The target is Plasmid stabilization system, with the sequence: MQKGMLFLIPYGVMAVNDFKERYTKDFLKDLKKIKSDFSLQERLKSKIQEILKNPYHYKSLRNVLKNRRRTHISSFVLIFEVIDSEGVVAFHVFKHHDEVY

The starting nanobody, numbered sequentially along its chain, is: QVQLQESGGGLVQAGGSLRLSCAASGRTDNLVAMGWFRQAPGKEREFVTAINLYFGRTNYADSVKGRFTISRDNAKNTAYLQMNSLKPEDTAVYYCAGDELGFTSGESDYQYWGQGTQVTVSS

The predicted pose of the binder on its target:
């Protein structure tokens, strides 16, 4: 029985791993656009690892997107959503800030 | 849309090693993770390990940590499972699995499955 096991570990027990990661189809398209930029990919990898350890450190978006949070890597915006009930961070956007508006 | 094919199973003495391969074909550009599950006779299929295909993050079941290593070759769309220090209790059919949505250990989260390869560890 694998369903529901995520919620058996008490708060504060270090046996609980970081948040799990989920990628939306839009995020996958964004990743494909940066395939040749290995430096940016490594910085994105590191930022994702930081987010999975403490996603609440990052600023929430406003209004209907308040469950989403954002950060920056150089001129790129990374937008993600924390799904507490599943222990998951869903990554939605990684685009140059000129493309986000 | 994705097909997975395992290879490398066989018979090995306890303490020995085997390397399994899982080749992915078809619409593989949407895969986020590949992993391995195993099923011993009369038991439920259990998670062994998985790897995130974009960033290389790995996850291991406690029973295999330190003995098994998952890796990938993105150019070949292939994941590998290096199994060292094998024990009779590692005897099972090993299934490769693929996930388009994320990187999890839940069997129900994987959409694609291989046909399995038998690993038998004799004492």
């Amino acid at each position: 029985m694998q369903k529901g096991m995520l919620f058996l570990i008490p708060y504060g027990v270090m046996a609980v791993n970081d948040f799990k990661e989920r990628y939306t189809k839009d995020f996958l398209k964004d990743l494909k656009k940066i395939k040749s930029d290995f430096s940016l990919q490594e910085r994105l990898k590191s930022k994702i690892q930081e987010i999975l350890k403490n996603p609440y450190h990052y600023k929430s978006l406003r209004n209907v997107l308040k469950n989403r949070r954002r950060t920056h890597i150089s001129s790129f915006v990374l937008i993600f959503e924390v799904i507490d009930s599943e222990g998951v961070v869903a990554f939605h956007v990684f685009k140059h800030h000129d493309e986000v508006y | 849309q994705v097909q997975l094919q395992e290879s490398g199973g066989g018979l090995v003495q306890a303490g020995g090693s085997l390397r399994l391969s899982c080749a992915a074909s078809g619409r593989t550009d949407n895969l986020v993770a590949m992993g391995w599950f195993r099923q011993a006779p009369g038991k439920e299929r259990e998670f062994v390990t998985a790897i995130n295909l974009y960033f290389g993050r790995t996850n291991y079941a406690d029973s295999v940590k330190g003995r098994f290593t998952i890796s990938r070759d993105n150019a070949k769309n292939t994941a590998y499972l290096q199994m060292n220090s094998l024990k009779p209790e590692d005897t099972a059919v090993y299934y490769c699995a693929g996930d388009e949505l994320g990187f999890t250990s839940g069997e129900s989260d994987y959409q694609y499955w291989g046909q399995g390869t038998q690993v038998t560890v004799s004492s």

All structures and binding outcomes here are computed predictions, not measurements.

Problem: Is the binder predicted to bind the target better with S105T?

Solution: No, about the same. In the binder's CDR3 loop, S105 only grazes target K20, and threonine makes no lasting contact, so little seems to be at stake. The starting design remains the parent sequence, the best so far and the basis for the next round.

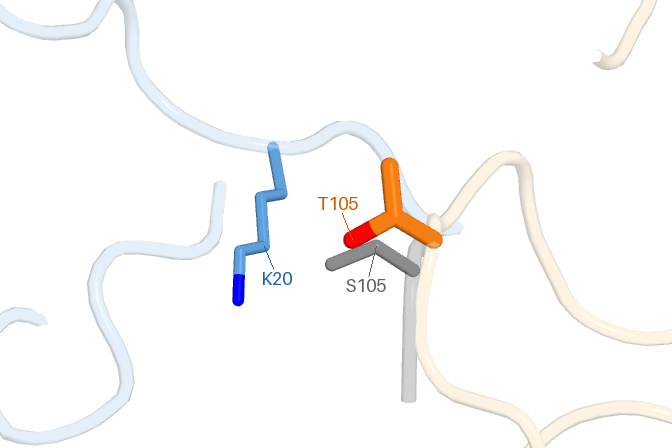
S105T beside target K20, with the old side chain gray, the new one orange and target residues blue. In every panel, a dashed line is a polar contact in that particular model; the text counts only contacts that most of the models share.

Problem: Following N52Y, how does predicted binding compare with the parent's?

Solution: It is far worse. N52 in CDR2 hydrogen-bonds to E21 and Y23 on a target strand, whereas the tyrosine variant cannot be placed reliably. A bulky ring probably cannot reproduce the small amide's bonds. N52 stays.

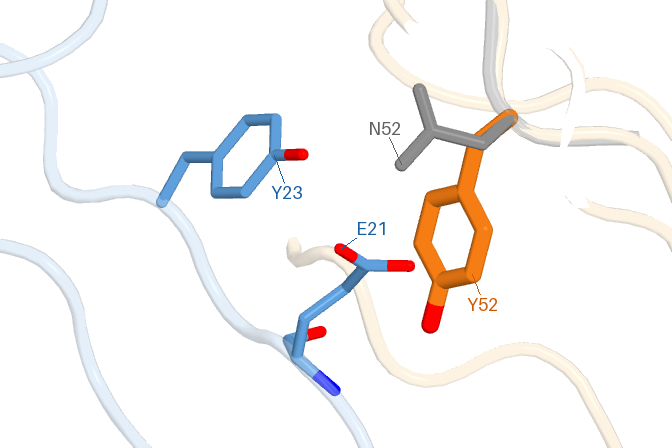
N52Y laid onto the parent's pose, with target E21 and Y23.

Problem: Say we put Y54F and R57T into CDR2. Gain, loss, or no real change?

Solution: A predicted gain. The binder shifts, and position 54 trades target Y23 and L28 for Q41 while keeping L31. R57 gives up a salt bridge to target E21 and contact with L52, leaving a threonine that just brushes K45 and Q49. Binder F55 also loses target L31. Removing the hydroxyl may suit this largely hydrophobic helical surface, but the round cannot separate the changes. Both enter the parent sequence.

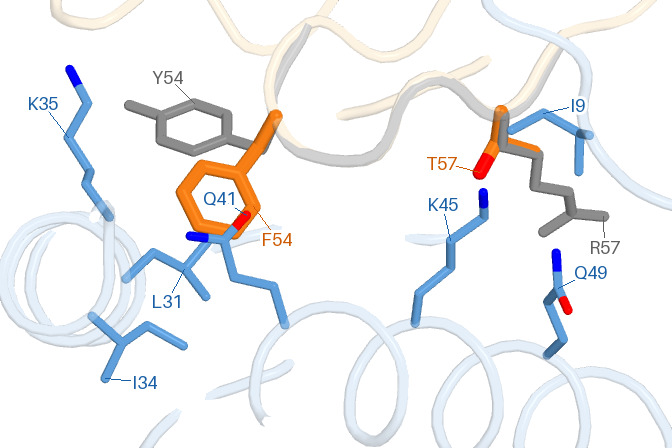
Y54F and R57T, with the old binder laid onto the new pose, near target L31, Q41, K45 and Q49.

Problem: Do F103L and D109L in CDR3 do anything to binding?

Solution: Yes, they are predicted to weaken it greatly. Leucine at 103 still rests against target E21, but leucine at 109 cannot keep the salt bridge to target K20. As the pose shifts, binder D29 loses its bridge to target K32, while binder T57 meets target K45. Neither change is kept.

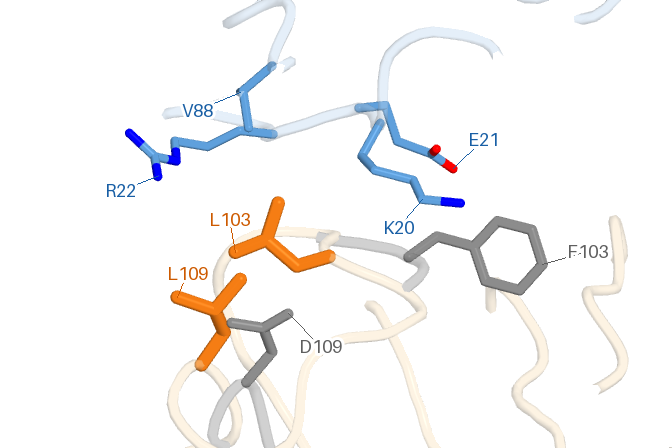
F103L and D109L with target K20, E21, R22 and V88.

Problem: Does F103L alone improve predicted binding?

Solution: No, it makes it worse. L103 keeps contact with target E21, adds a backbone hydrogen bond to it and touches K20, while binder T57 again meets target K45 in a shifted pose. These contacts do not explain the decline. It is milder than in the previous round, however, suggesting that D109's salt bridge matters. The parent stands.

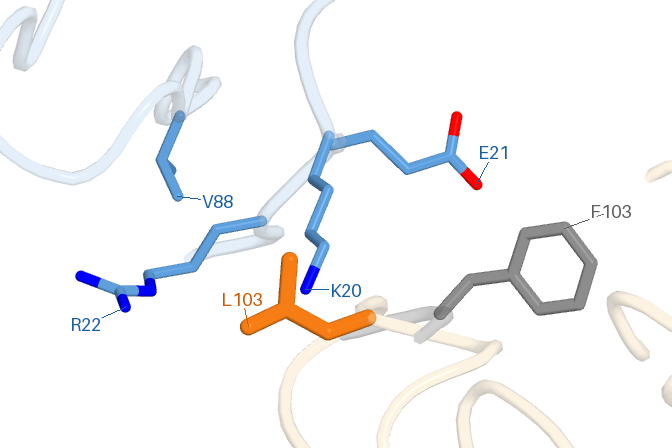
F103L with target K20, E21, R22 and V88.

Problem: With F54S, how does the binder compare with its parent?

Solution: It is expected to bind far worse. F54 lies against target L31 and Q41, and with serine no dependable pose emerges. A small polar side chain probably leaves that surface uncovered. F54 is retained.

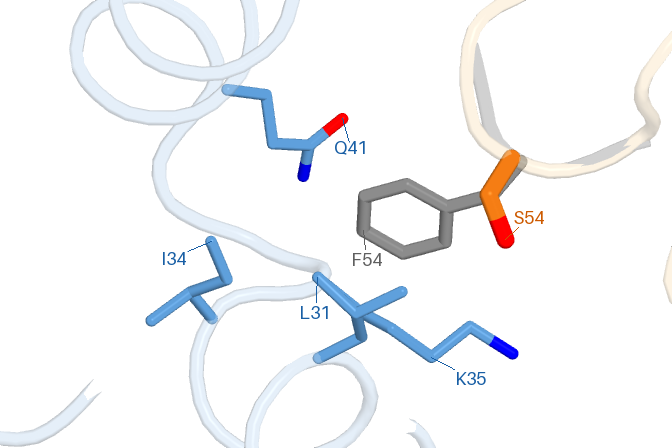
F54S laid onto the parent's pose, with target L31, I34, K35 and Q41.

Problem: Suppose we combine D29L in CDR1 with F54L. Gain, loss, or neither?

Solution: A large predicted loss, with no trustworthy placement. Leucine lacks both the charge that pairs D29 with target K32 and the flat ring that F54 sets against target L31 and Q41. Either could be responsible, and both changes are dropped.

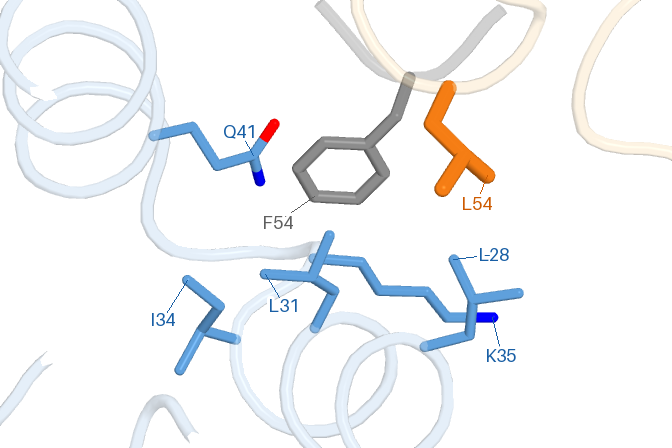
F54L with target L28, L31, K35 and Q41.

Problem: Do F54V and F103L affect binding at all?

Solution: Yes, modelled binding weakens sharply, and the pose becomes uncertain. F103L alone costs less in this parent, so valine probably adds to the damage. Though hydrophobic, it may be too short to span target L31 and Q41. The parent sequence is unchanged.

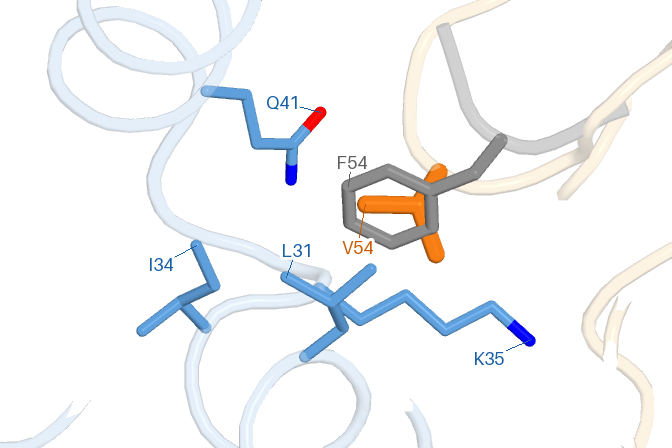
F54V with target L31, I34, K35 and Q41.

Problem: Is binding expected to improve with T57G and L101I?

Solution: No, it is far worse, with no reliable pose. In the parent, T57 hardly reaches the target, while L101 in CDR3 pairs its backbone with target Y23. Glycine might loosen CDR2, or isoleucine's branch near the backbone might disturb that pairing. The cause is unresolved, and neither is kept.

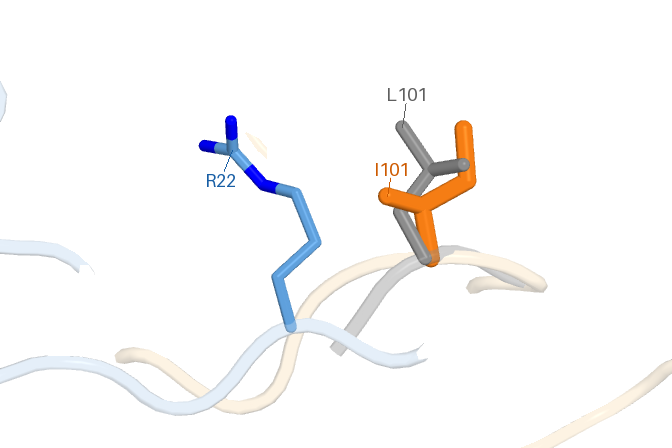
L101I laid onto the parent's pose, beside target R22.

Problem: Following V32I and L101R, how does predicted binding compare?

Solution: It is comparable. I32 in CDR1 touches target Y23 and L28 as valine does. R101 keeps the backbone bond to target Y23 and leans on R22, bringing like charges close. Binder N30 gains contact with target L28, while binder D29 loses its bridge to K32. These effects may cancel, and the parent stays.

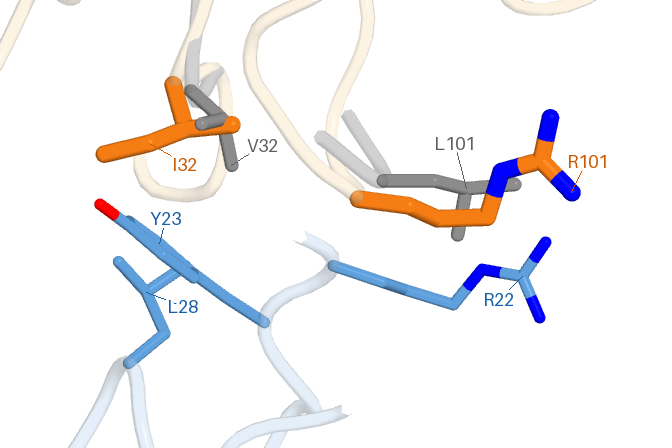
V32I and L101R with target R22, Y23 and L28.

Problem: Say we pair L101R with G106D. Gain, loss, or no real change?

Solution: A computed gain. R101 preserves the backbone bond to target Y23. At CDR3 position 106, where glycine makes no stable contact, aspartate forms a salt bridge with target K20, although binder N52 loses its bond to target E21. The new charge pair is the likeliest benefit, but G106D is not tested alone. Both changes join the parent sequence.

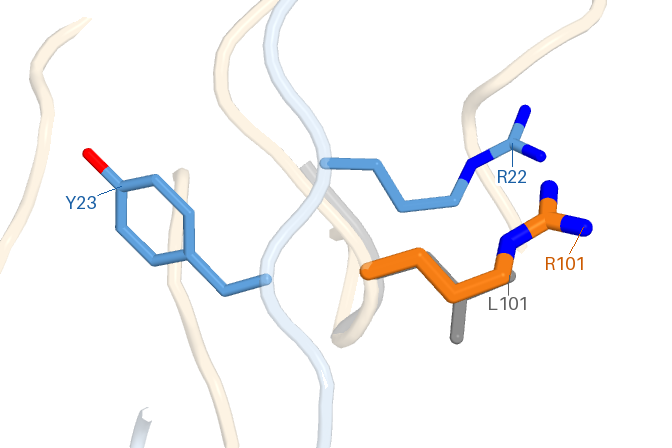
L101R with target R22 and Y23.

Problem: Does R101Q do anything to binding?

Solution: Not really, it is predicted to be neutral. Glutamine holds the same backbone bond to target Y23, though binder F103 loses its backbone bond to target E21. Positive charge at 101 therefore seems unnecessary. The parent keeps R101.

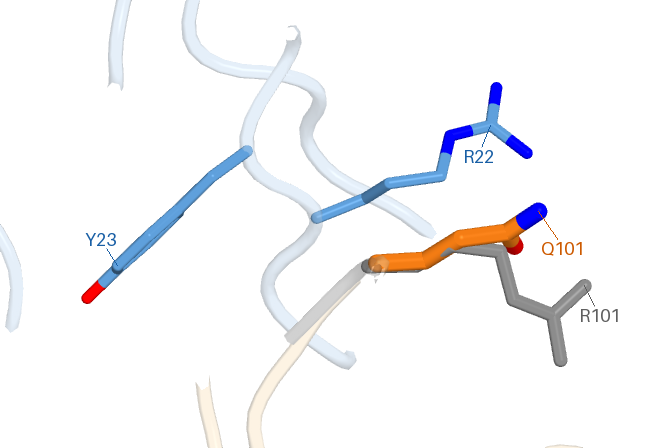
R101Q with target R22 and Y23.

Problem: Is the binder predicted to do better with F55Q?

Solution: No, far worse. F55 in CDR2 nestles among target Y23, L44, K45 and I48, whereas glutamine reaches only K45, touching it and bonding to its backbone. Binder N52 switches its bond from target Y23 to E21, binder F54 trades Q41 for Y23 and K45, and binder F103 loses its backbone bond to E21. New polar bonds apparently cannot replace a ring in a hydrophobic pocket. F55 stays.

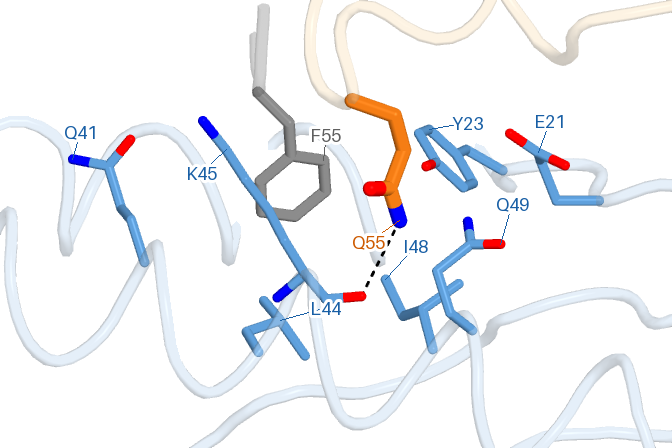
F55Q with target Y23, L44, K45 and I48.

Problem: After F54Y and R101L restore two starting residues, how does the binder compare with its parent?

Solution: It is predicted to bind worse. Position 101 keeps its backbone bond to target Y23, while position 54 exchanges target K35 and Q41 for L28, retaining L31. Together with the third round, this suggests that the hydroxyl is unhelpful, though neither round isolates it. The parent stands.

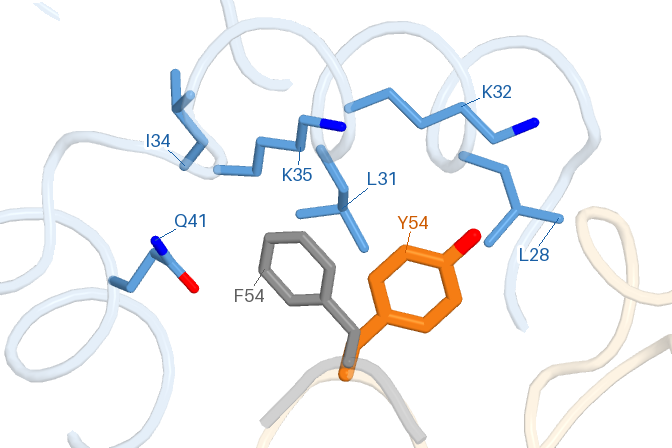
F54Y with target L28, L31, K35 and Q41.

Problem: Suppose we introduce F55P and T57L. Gain, loss, or neither?

Solution: A large predicted loss, leaving the binder without a clear placement. Proline removes the ring lying among target Y23, L44, K45 and I48, and restricts the loop's backbone. That probably matters more than altering the lightly engaged T57, but the effects are not separated. Both are discarded.

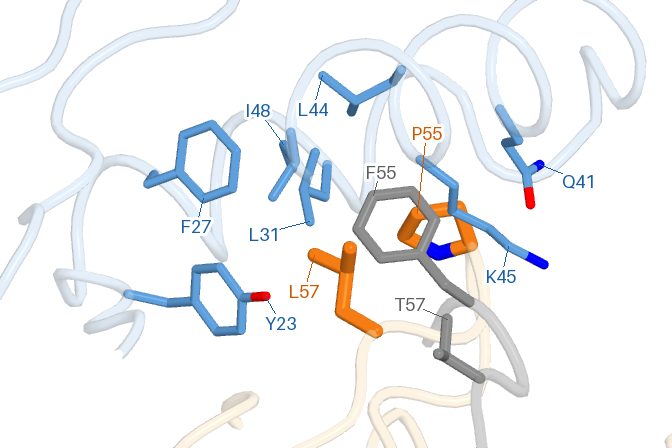
F55P and T57L with target Y23, L44, K45 and I48.

Problem: Do G102Y and D106E in CDR3 affect binding at all?

Solution: Not really, the prediction is about the same. G102 only skims target E21, R22 and Y23, while tyrosine settles against R22 and V88. Meanwhile, the longer glutamate at 106 loses the salt bridge and scarcely reaches target K20. Added packing may offset the lost pairing. Neither change is carried forward.

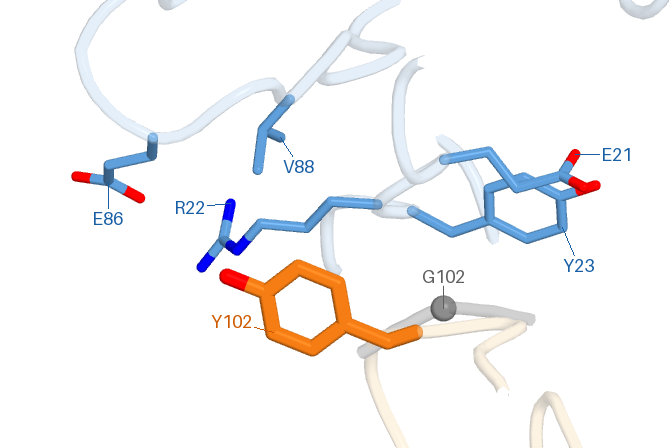
G102Y with target E21, R22, Y23 and V88.

Problem: Does modelled binding improve with N52G and F54N?

Solution: No, it is far worse, and no convincing pose appears. Glycine removes the amide that bonds to target Y23, and asparagine puts a small polar group where a ring meets target L31, K35 and Q41. Either could unsettle CDR2. The parent is retained.

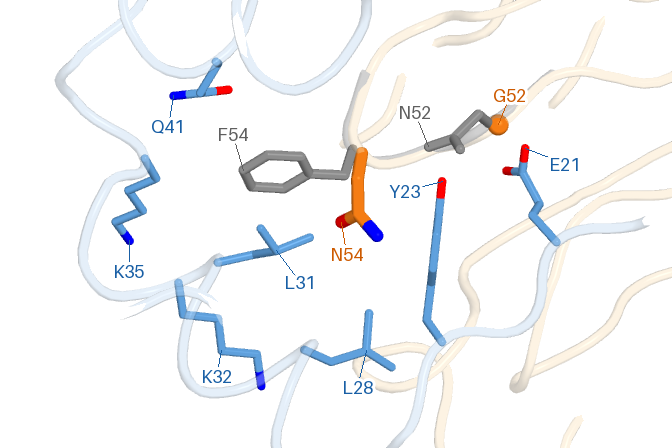
N52G and F54N with target E21, Y23, L31, K35 and Q41.

Problem: Following F54Q and F55I, how does the binder compare with its parent?

Solution: Its predicted binding is far worse, and its position is uncertain. Both rings facing the target's helices are gone. Glutamine is polar, and isoleucine probably lacks the reach to fill the pocket around target L44 and I48, though their separate costs are unknown. Both phenylalanines stay.

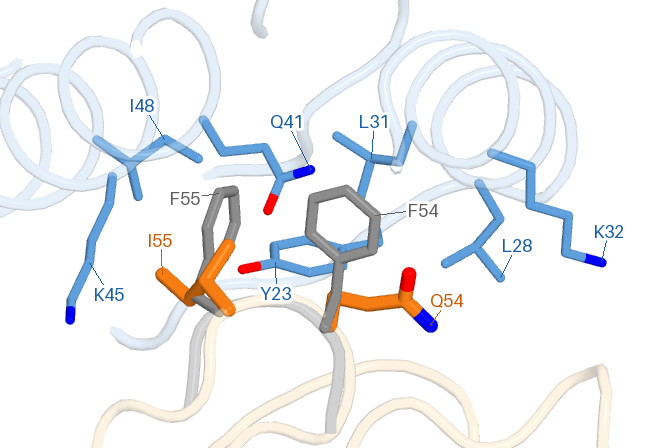
F54Q and F55I laid onto the parent's pose, with target Y23, L31, Q41, K45 and I48.

Problem: Say we put F103L into the current parent. Gain, loss, or no real change?

Solution: A predicted gain. Like phenylalanine, L103 rests against target E21 and bonds to it through its own backbone. Binder N52 regains its bond to E21, and binder F55 regains target L31. The same change is unfavorable in the fifth round, before R101 and D106 are present, so perhaps those residues position CDR3 to suit a smaller side chain. F103L is kept.

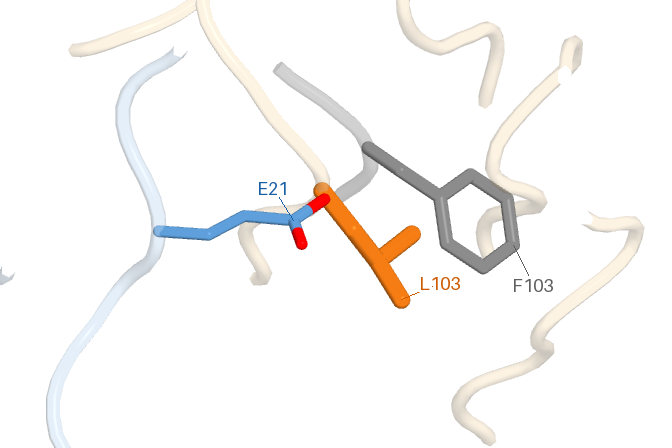
F103L beside target E21.

The best design carries Y54F, R57T, L101R, F103L and G106D, has a confidently modelled interface, and is predicted to bind far better than the start: QVQLQESGGGLVQAGGSLRLSCAASGRTDNLVAMGWFRQAPGKEREFVTAINLFFGTTNYADSVKGRFTISRDNAKNTAYLQMNSLKPEDTAVYYCAGDERGLTSDESDYQYWGQGTQVTVSS

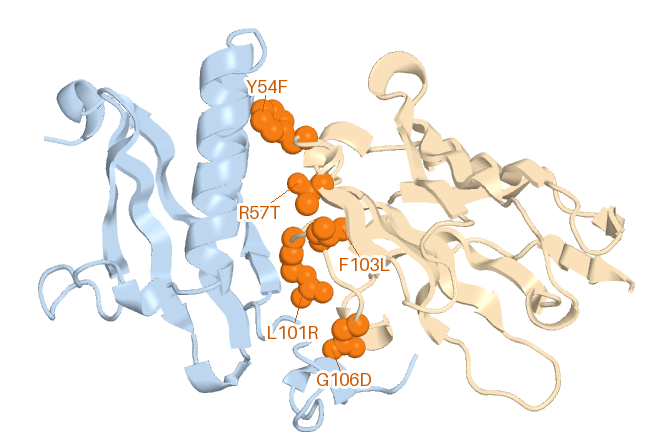
The final complex, with the target pale blue, the binder pale orange and side chains that differ from the start as orange spheres.

The predictions favor phenylalanines at binder positions 54 and 55, the first against target L31 and Q41 and the second in the pocket around Y23, L44, K45 and I48. Nearby, valine or isoleucine at binder position 32 covers target Y23 and L28, and threonine serves at 57. Along the target's strand, they favor a small amide at 52 bonding to E21 and Y23, backbone bonds from 101 and 103, and aspartates at 106 and 109 pairing with K20. Position 101 accepts arginine or glutamine, while leucine at 103 helps only in the parent carrying R101 and D106. They disfavor smaller or polar replacements for either CDR2 ring, a bulky residue at 52, and removing the charge at 109.